A tryptophan on a loop, flanked by methionines and other aromatic rings, marks this site on a carboxymuconolactone decarboxylase-like domain-containing protein from Actinomycetota.

The target sequence: MTPENETVPDRPGDADQHAPDARRRRGLEKMSEVYGWEMSDGPGIHFAHTADQLFAEVWTREGLSVRDRRLLLLGALAAGGQVDVAEIQAGAALGNGELTPEQLEEIALFLCYYVGWPLGTKMNMMFGQVIKNHRKSQR

The starting minibinder, 69 residues long: QDLSIQELAKLFMRLLKRRKKKNKDGKDPEDPKIYDKGFSFAFSGDRKGLKKLLYKYFSDDEIEDVLNQ

This is the structural model for those sequences.
């Protein structure tokens, strides 16, 4: 049985009046998890859409875990040739315990078959460096 | 100083946090370009760009203090 209170606690007008700093804090907190570093606040409309919408409202949705979304993102970045951005995501995944070094190797092999061997090989080489750096940081 | 992009981005975020504390005292006003370019380099994985920006806007002492923590 759903609660007797409204199942929509944020009416459209209430959403417009929600404290923007509360949304910003939620976004920064999620960004910190996803990037693997403590996120500083920043100015500008691009940062606002990143923090206040993408991270505060999309990465926070319960339907997929952060790990699930990160796996999707790694695939998208590999297909787009964005190996430098994927390095950040892989580092965060290891640091947060979402993925193991062995799972990164499995991902690289899988991607070779779907994004092609040149890009998949770049991903594999980048994952190797990320794993090395991660193991060094644990000593 | 062969820091990875992850290490450079962590360093950058910690340096920004220290500057915000100092800027409350009015001693080192923030340059808006630190935010525009710094976040862009960090989010895009531009290691060389982020490194160059760090050494342009932060002193060697500031950087060493954060690296030694």
């Amino acid at each position: 049985m759903t609660p007797e209170n409204e199942t929509v606690p944020d009416r459209p007008g209430d959403a417009d009046q929600h404290a923007p700093d509360a949304r910003r804090r939620r976004g920064l907190e999620k960004m910190s998890e996803v990037y693997g570093w403590e996120m500083s606040d920043g100015p500008g409309i691009h940062f606002a859409h990143t923090a206040d919408q993408l991270f505060a409202e999309v990465w926070t949705r319960e339907g997929l875990s952060v790990r699930d979304r990160r796996l999707l993102l790694l695939g998208a970045l590999a297909a787009g040739g964005q190996v430098d951005v994927a390095e950040i995501q892989a580092g965060a995944a290891l640091g947060n315990g979402e993925l193991t070094p062995e799972q990164l190797e499995e991902i690289a092999l899988f991607l070779c078959y779907y994004v092609g061997w040149p890009l998949g090989t770049k991903m594999n080489m980048m994952f190797g460096q990320v794993i090395k750096n991660h193991r060094k940081s644990q000593r | 100083q062969d820091l990875s992009i992850q290490e450079l981005a962590k360093l950058f975020m910690r340096l920004l946090k220290r500057r915000k504390k100092k800027n409350k005292d009015g001693k080192d006003p923030e340059d808006p370009k630190i935010y525009d370019k710094g976040f862009s380099f960090a989010f895009s994985g531009d290691r060389k760009g982020l490194k160059k920006l760090l050494y342009k806007y932060f002193s060697d002492d500031e950087i060493e203090d954060v690296l030694n923590q």

Every structure and binding outcome here is a computer prediction, not a measurement.

The binder's first helix runs from the target's Glu87 and Ile88, across that tryptophan, Trp37, and along the loop to Asp41. Its second helix lays aromatic side chains against the same loop and the target's Met31, Tyr35 and Phe47. Each candidate is made from, and compared with, the best design so far, called the parent sequence.

Problem: Binder Ile5 touches target Glu87 and Ile88, Lys10 grazes Trp37, Tyr35 rests on Gly42 and Pro43, and Phe43 sits in the hydrophobic patch around Trp37. Are I5L, K10L, Y35L and F43M harmful or helpful?

Solution: Neither, the prediction suggests, so the parent sequence stays. The binder shifts, bringing Leu10 onto target Trp37, while Met43 covers less of the patch than the ring did. Gains and losses may cancel.

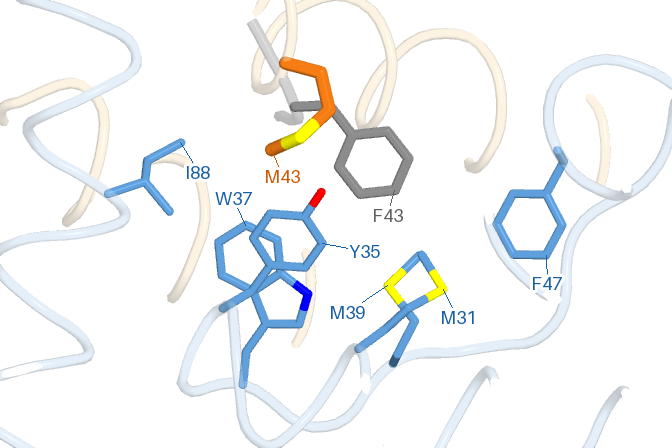
F43M beside target Tyr35, Trp37 and Phe47, with the old side chain gray, the new one orange and target residues blue. Only one of the repeated predictions is pictured each time, with dashes for its possible hydrogen bonds; the text goes by what most predictions agree on, which may be fewer bonds.

Problem: Binder Gln6 hydrogen-bonds to the backbone of target Glu87, while the binder's Leu16, Tyr35 and Phe39 lie along the target loop. Suppose Q6K, L16P, Y35S and F39Q were present. Would this be a poorer binder?

Solution: Yes, a far poorer one is predicted, with no reliable placement on the target. Proline may disrupt the first helix, and the second loses two rings, but the blame cannot be divided.

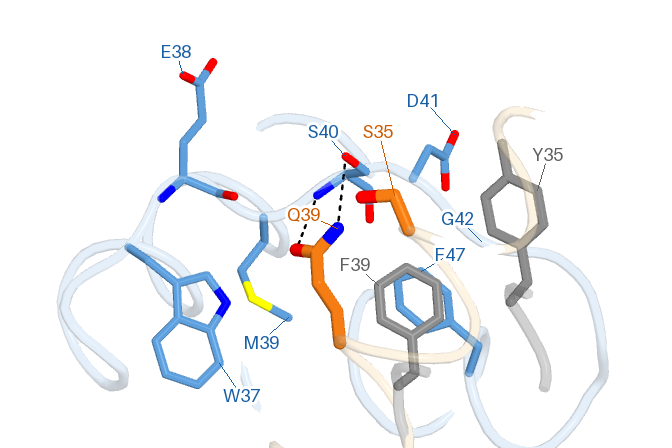
F39Q and Y35S near target Met39, Gly42 and Phe47.

Problem: Binder Lys10 grazes target Trp37, Met13 and Phe43 press against it, and Lys20 hydrogen-bonds to the backbone of target Asp41. Would swapping in K10T, M13L, K20I and F43Y be an upgrade?

Solution: No, a large predicted downgrade, and no convincing complex emerges. Isoleucine cannot make lysine's hydrogen bond, and tyrosine may crowd the patch, though neither is tested alone.

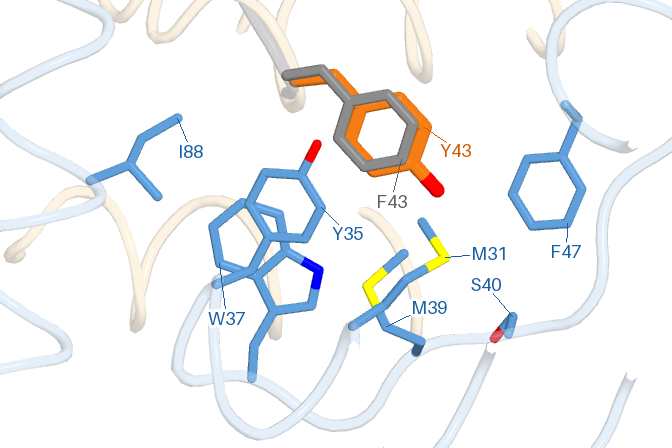
F43Y with target Met31, Tyr35, Trp37 and Phe47.

Problem: The binder's Tyr35 leans on target Gly42 and Pro43. What's the binding verdict on Y35F, which removes only its hydroxyl?

Solution: Unfavorable: weaker predicted binding. The ring keeps both neighbors and adds target Asp41 and Phe47, while binder Phe39 trades target Gly42 for Thr50. These contacts don't explain the decline.

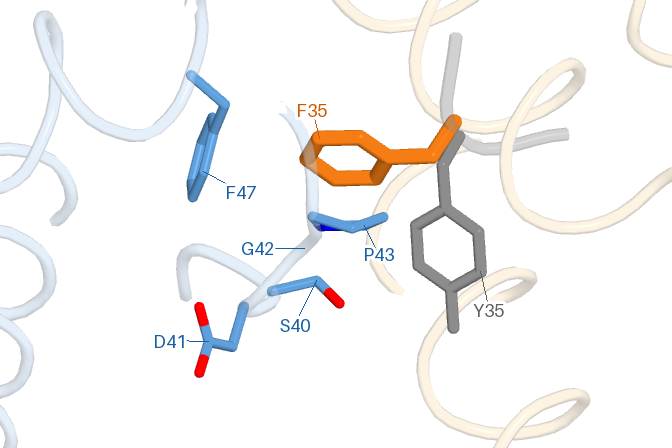
Y35F beside target Asp41, Gly42, Pro43 and Phe47.

Problem: Binder Ile5 and Gln6 meet target Glu87, Met13 covers Trp37, Met39 and Ser40, and Lys20 bonds to Asp41. Do I5F, Q6N, M13Y and K20N strengthen, weaken or preserve binding?

Solution: They weaken it, by the computed estimate. Binder Tyr13 keeps methionine's partners, but the side-chain hydrogen bonds at positions 6 and 20 disappear, perhaps because asparagine is too short.

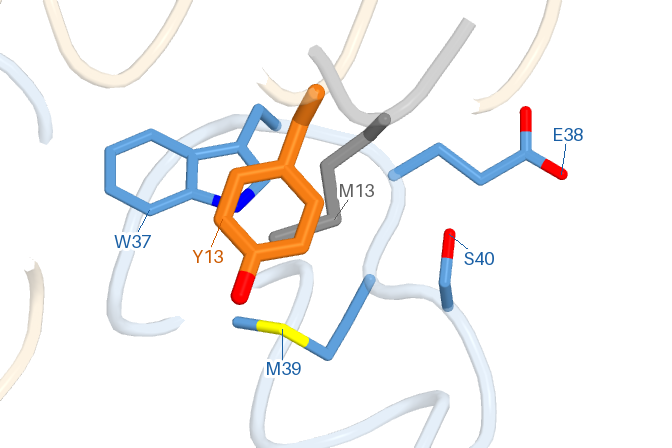
M13Y against target Trp37, Met39 and Ser40.

Problem: Binder Ile5 touches target Glu87 and Ile88, Pro32 has no steady partner, Tyr35 meets Gly42 and Pro43, and Phe43 occupies the hydrophobic patch. Are I5L, P32D, Y35F and F43Q harmful or helpful?

Solution: Helpful, according to the prediction, and all four enter the parent sequence. The binder repositions: its Gln43 hydrogen-bonds to target Tyr35, and its Phe35 spreads along the loop from Met39 to Pro43. Binder Asp32 meets target Pro43, Leu5 meets Asp84 and Ile88, and Ser4 and the adjoining backbone hydrogen-bond to Glu87.

An acidic side chain is a natural partner for the exposed backbone amides at the start of a helix, which may help here. No single mutation can take the credit, and since Y35F alone is unfavorable, its effect either depends on its companions or is outweighed by them.

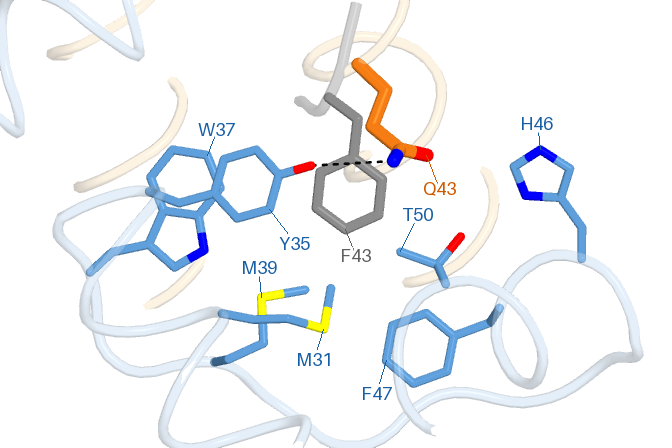
F43Q among target Met31, Tyr35, Trp37 and Phe47.

Problem: Binder Gln6 now touches target Glu87, Ile88 and Gly91, Phe35 lines the loop, Phe39 fills the patch, and Gln43 bonds to target Tyr35. Would Q6L, F35Q, F39Y and Q43V make a poorer binder?

Solution: No, it is modelled as about equally good, and the parent sequence stands. Binder Gln35 hydrogen-bonds to target Ser40 and Asp41, and Tyr39 takes over the bond to target Tyr35. These polar contacts may offset what is lost.

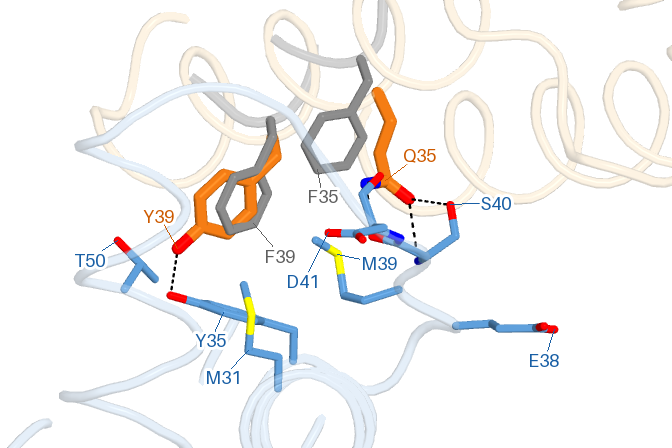
F35Q and F39Y with target Tyr35, Met39, Ser40 and Asp41.

Problem: Binder Leu5 rests on target Asp84 and Ile88, Lys17 forms a salt bridge with Glu38, Phe35 covers the loop, and Gln43 bonds to Tyr35. Would L5I, K17E, F35L and Q43H be an upgrade?

Solution: No, a steep downgrade in predicted binding. His43 keeps the hydrogen bond, but Leu35 covers less of the loop, and Glu17 puts a negative charge beside target Glu38. Repulsion is a plausible contributor.

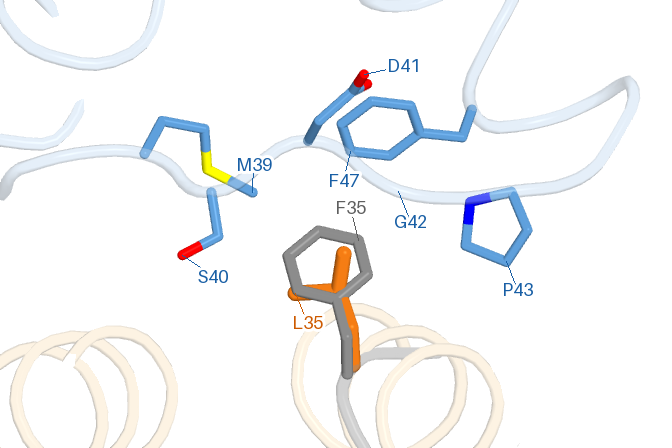
F35L along target Met39 through Pro43, with Phe47.

Problem: Binder Lys10 lies on target Trp37, Leu16 lacks a steady contact, Lys20 bonds to Asp41, and Ala42 skims Trp37 and Ile88. What's the verdict on K10R, L16F, K20R and A42E?

Solution: Indifferent: no real change is predicted, and none is kept. Arg10 bonds to the backbone of target Gly36, Phe16 reaches Ser40, and Glu42 settles against Trp37 and Ile88. Losses elsewhere, including binder Gln6's backbone bond to target Glu87, may balance this.

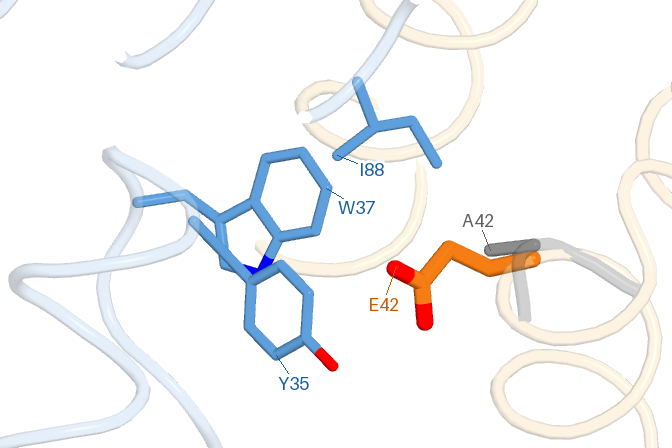
A42E near target Tyr35, Trp37 and Ile88.

Problem: Binder Leu5 contacts target Asp84 and Ile88, Glu7 bonds to Asn133, Phe39 sits in the patch, and Gly45 brushes Asp84 and Val85. Do L5H, E7N, F39V and G45L strengthen, weaken or preserve binding?

Solution: They weaken it greatly in the prediction, leaving no trustworthy pose. Valine may underfill the patch, and leucine may not fit in glycine's place.

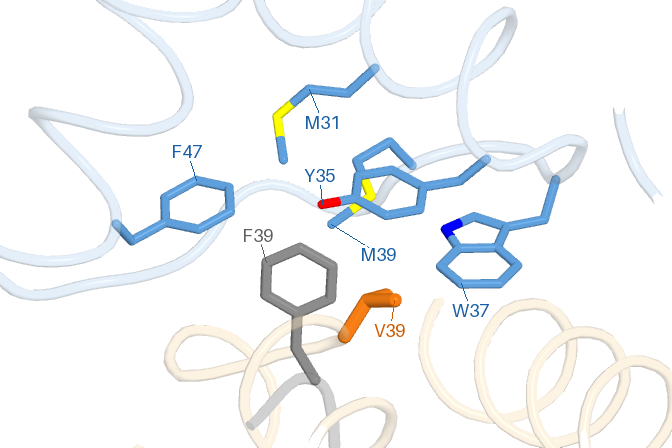
F39V, overlaid on the parent's pose, with target Met31, Tyr35, Trp37, Met39 and Phe47.

Problem: Gly45, in a binder loop after the second helix, makes only glancing contact with target Asp84 and Val85. Is G45T alone harmful or helpful?

Solution: Very harmful, as computed, with no dependable docking. Perhaps there is no room for a side chain, or the loop needs backbone angles that only glycine adopts easily.

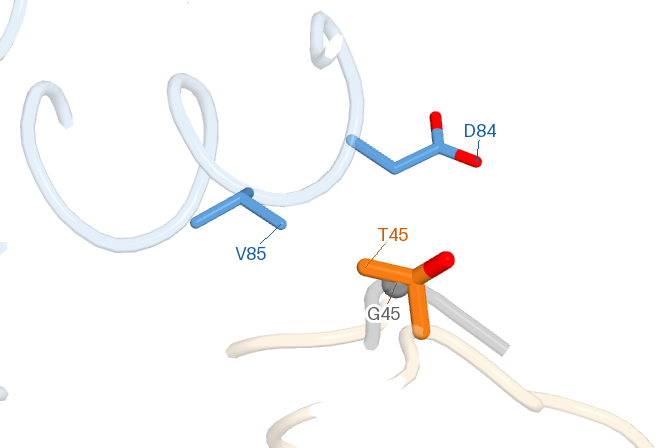
G45T beside target Asp84 and Val85.

Problem: Binder Phe39 nestles among target Met31, Tyr35, Trp37, Met39 and Phe47. Suppose F39L were present. Would binding be poorer?

Solution: Yes, it is expected to be. Leucine keeps only target Met39 and Phe47. Being hydrophobic seems insufficient here, and spanning the patch probably takes a broad ring.

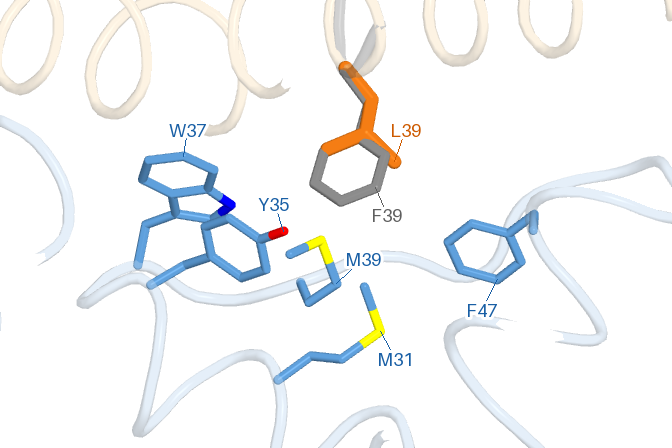
F39L among target Met31, Tyr35, Trp37, Met39 and Phe47.

Problem: Binder Ser4 bonds to target Glu87, Ala9 lies against Trp37, Phe35 follows the loop, and Gly45 sits near Asp84 and Val85. Would S4H, A9W, F35T and G45K be an upgrade?

Solution: No, a severe predicted downgrade, without a credible bound arrangement. Losing Gly45 could be enough, though tryptophan in place of a small alanine may also collide with target Trp37.

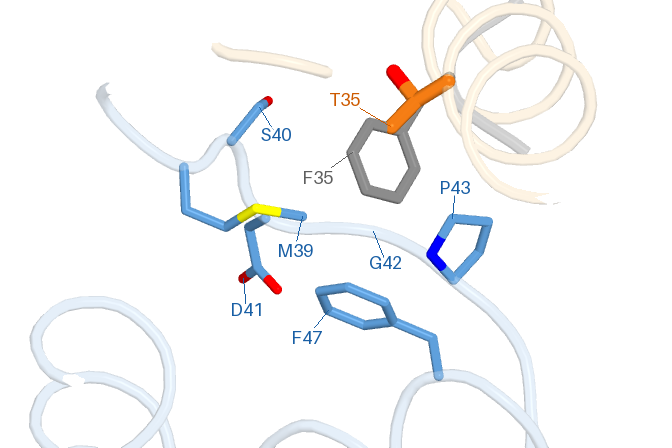
F35T, overlaid on the parent's pose, beside target Met39 through Pro43 and Phe47.

Problem: Binder Phe35 touches the target from Met39 to Pro43, plus Phe47. What's the binding verdict on F35M?

Solution: Indifferent: predicted binding hardly moves, and phenylalanine stays. Methionine retains target Met39, Ser40, Gly42 and Phe47, suggesting that a long, flexible chain can stand in for this ring.

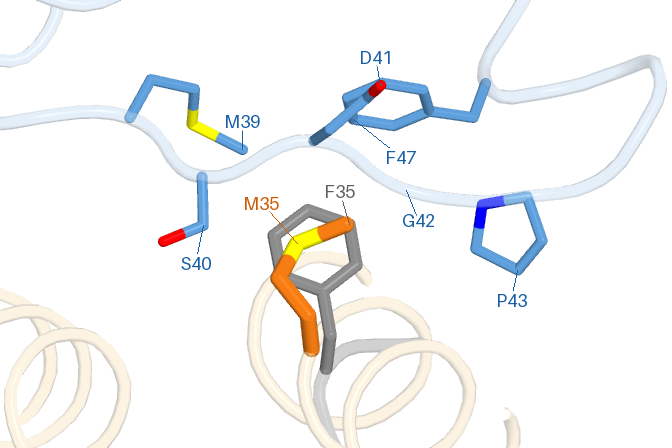
F35M with target Met39, Ser40, Gly42 and Phe47.

Problem: Leu16, on the binder's first helix, has no steady target contact in the parent sequence. Does L16I strengthen, weaken or preserve binding?

Solution: It strengthens it, by the computed estimate, and joins the parent sequence. Ile16 only grazes target Ser40, while binder Asp36 picks up target Pro43. That second contact also appears with the neutral F35M, so the contacts leave the gain unexplained.

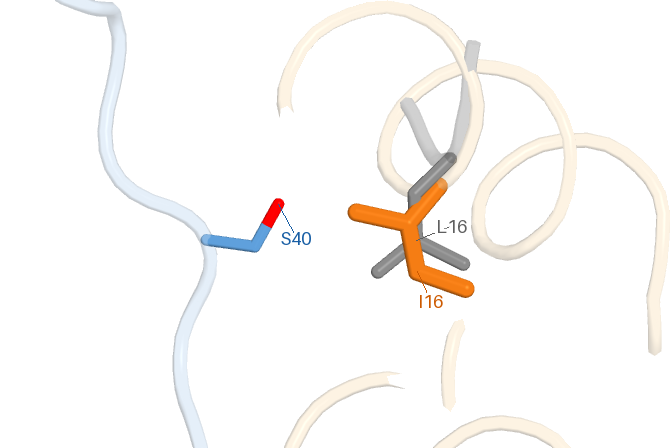
L16I near target Ser40.

Problem: Binder Gly45 still lies at the fringe of target Asp84 and Val85. Is G45I harmful or helpful?

Solution: Very harmful, the prediction says, and the binder finds no clear seat. Hydrophobic isoleucine fares like polar threonine, which points toward bulk or backbone shape rather than polarity.

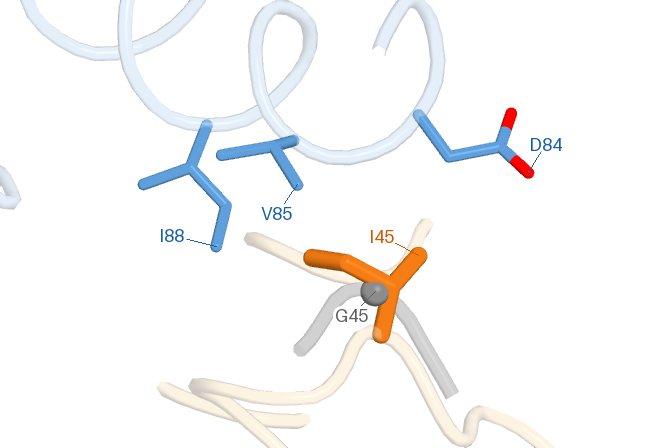
G45I with target Asp84, Val85 and Ile88.

Problem: Binder Lys17 pairs with target Glu38, Lys20 rests on Ser40, Asp32 touches Pro43, and Ser44 brushes Val85. Would K17H, K20R, D32Y and S44Q make a poorer binder?

Solution: Yes, a poorer one is predicted. Arg20 bonds to the backbone of target Asp41 and Tyr32 adds Gly42, but His17 offers Glu38 a hydrogen bond in place of a salt bridge, and binder Gln43 loses its bond to target Tyr35. Either loss could contribute.

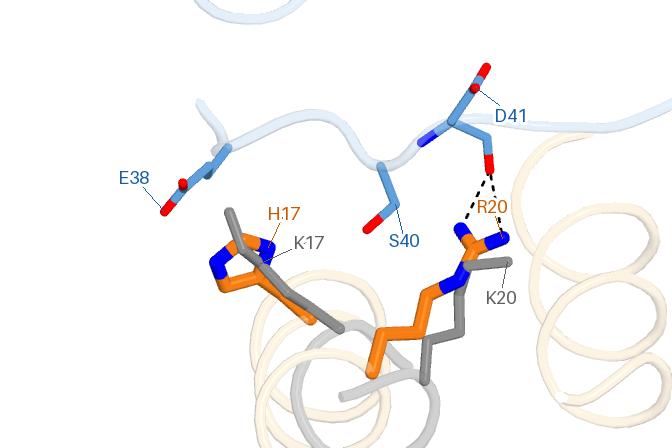
K17H and K20R beside target Glu38, Ser40 and Asp41.

The best design overall carries I5L, L16I, P32D, Y35F and F43Q. It is predicted to bind far better than the start, with a confidently modelled interface.

Its sequence: QDLSLQELAKLFMRLIKRRKKKNKDGKDPEDDKIFDKGFSFAQSGDRKGLKKLLYKYFSDDEIEDVLNQ

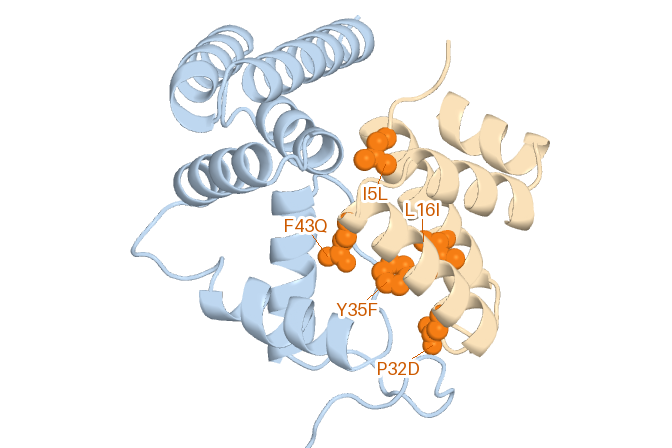
The final complex, with the target pale blue, the binder pale orange and side chains that differ from the start as orange spheres.

So what does this target want? On the binder's second helix, the predictions favor an aromatic ring at position 39, spanning target Met31, Tyr35, Trp37, Met39 and Phe47. Binder position 35 takes phenylalanine or methionine along the target loop, and the best design uses Gln43 to hydrogen-bond with target Tyr35, though that choice is never tested alone.

Along the first helix, the favored arrangement puts binder Ser4, Leu5 and Gln6 around target Glu87 and Ile88, lays Ala9, Lys10 and Met13 over target Trp37, and pairs a positive Lys17 with target Glu38. Isoleucine is preferred to leucine at binder position 16, for unclear reasons.

The predictions argue against shrinking binder Phe39 and, more tentatively, against proline in the first helix or an acid facing target Glu38. Above all, they favor keeping binder Gly45: it hardly touches the target, yet every candidate that replaces it fares far worse.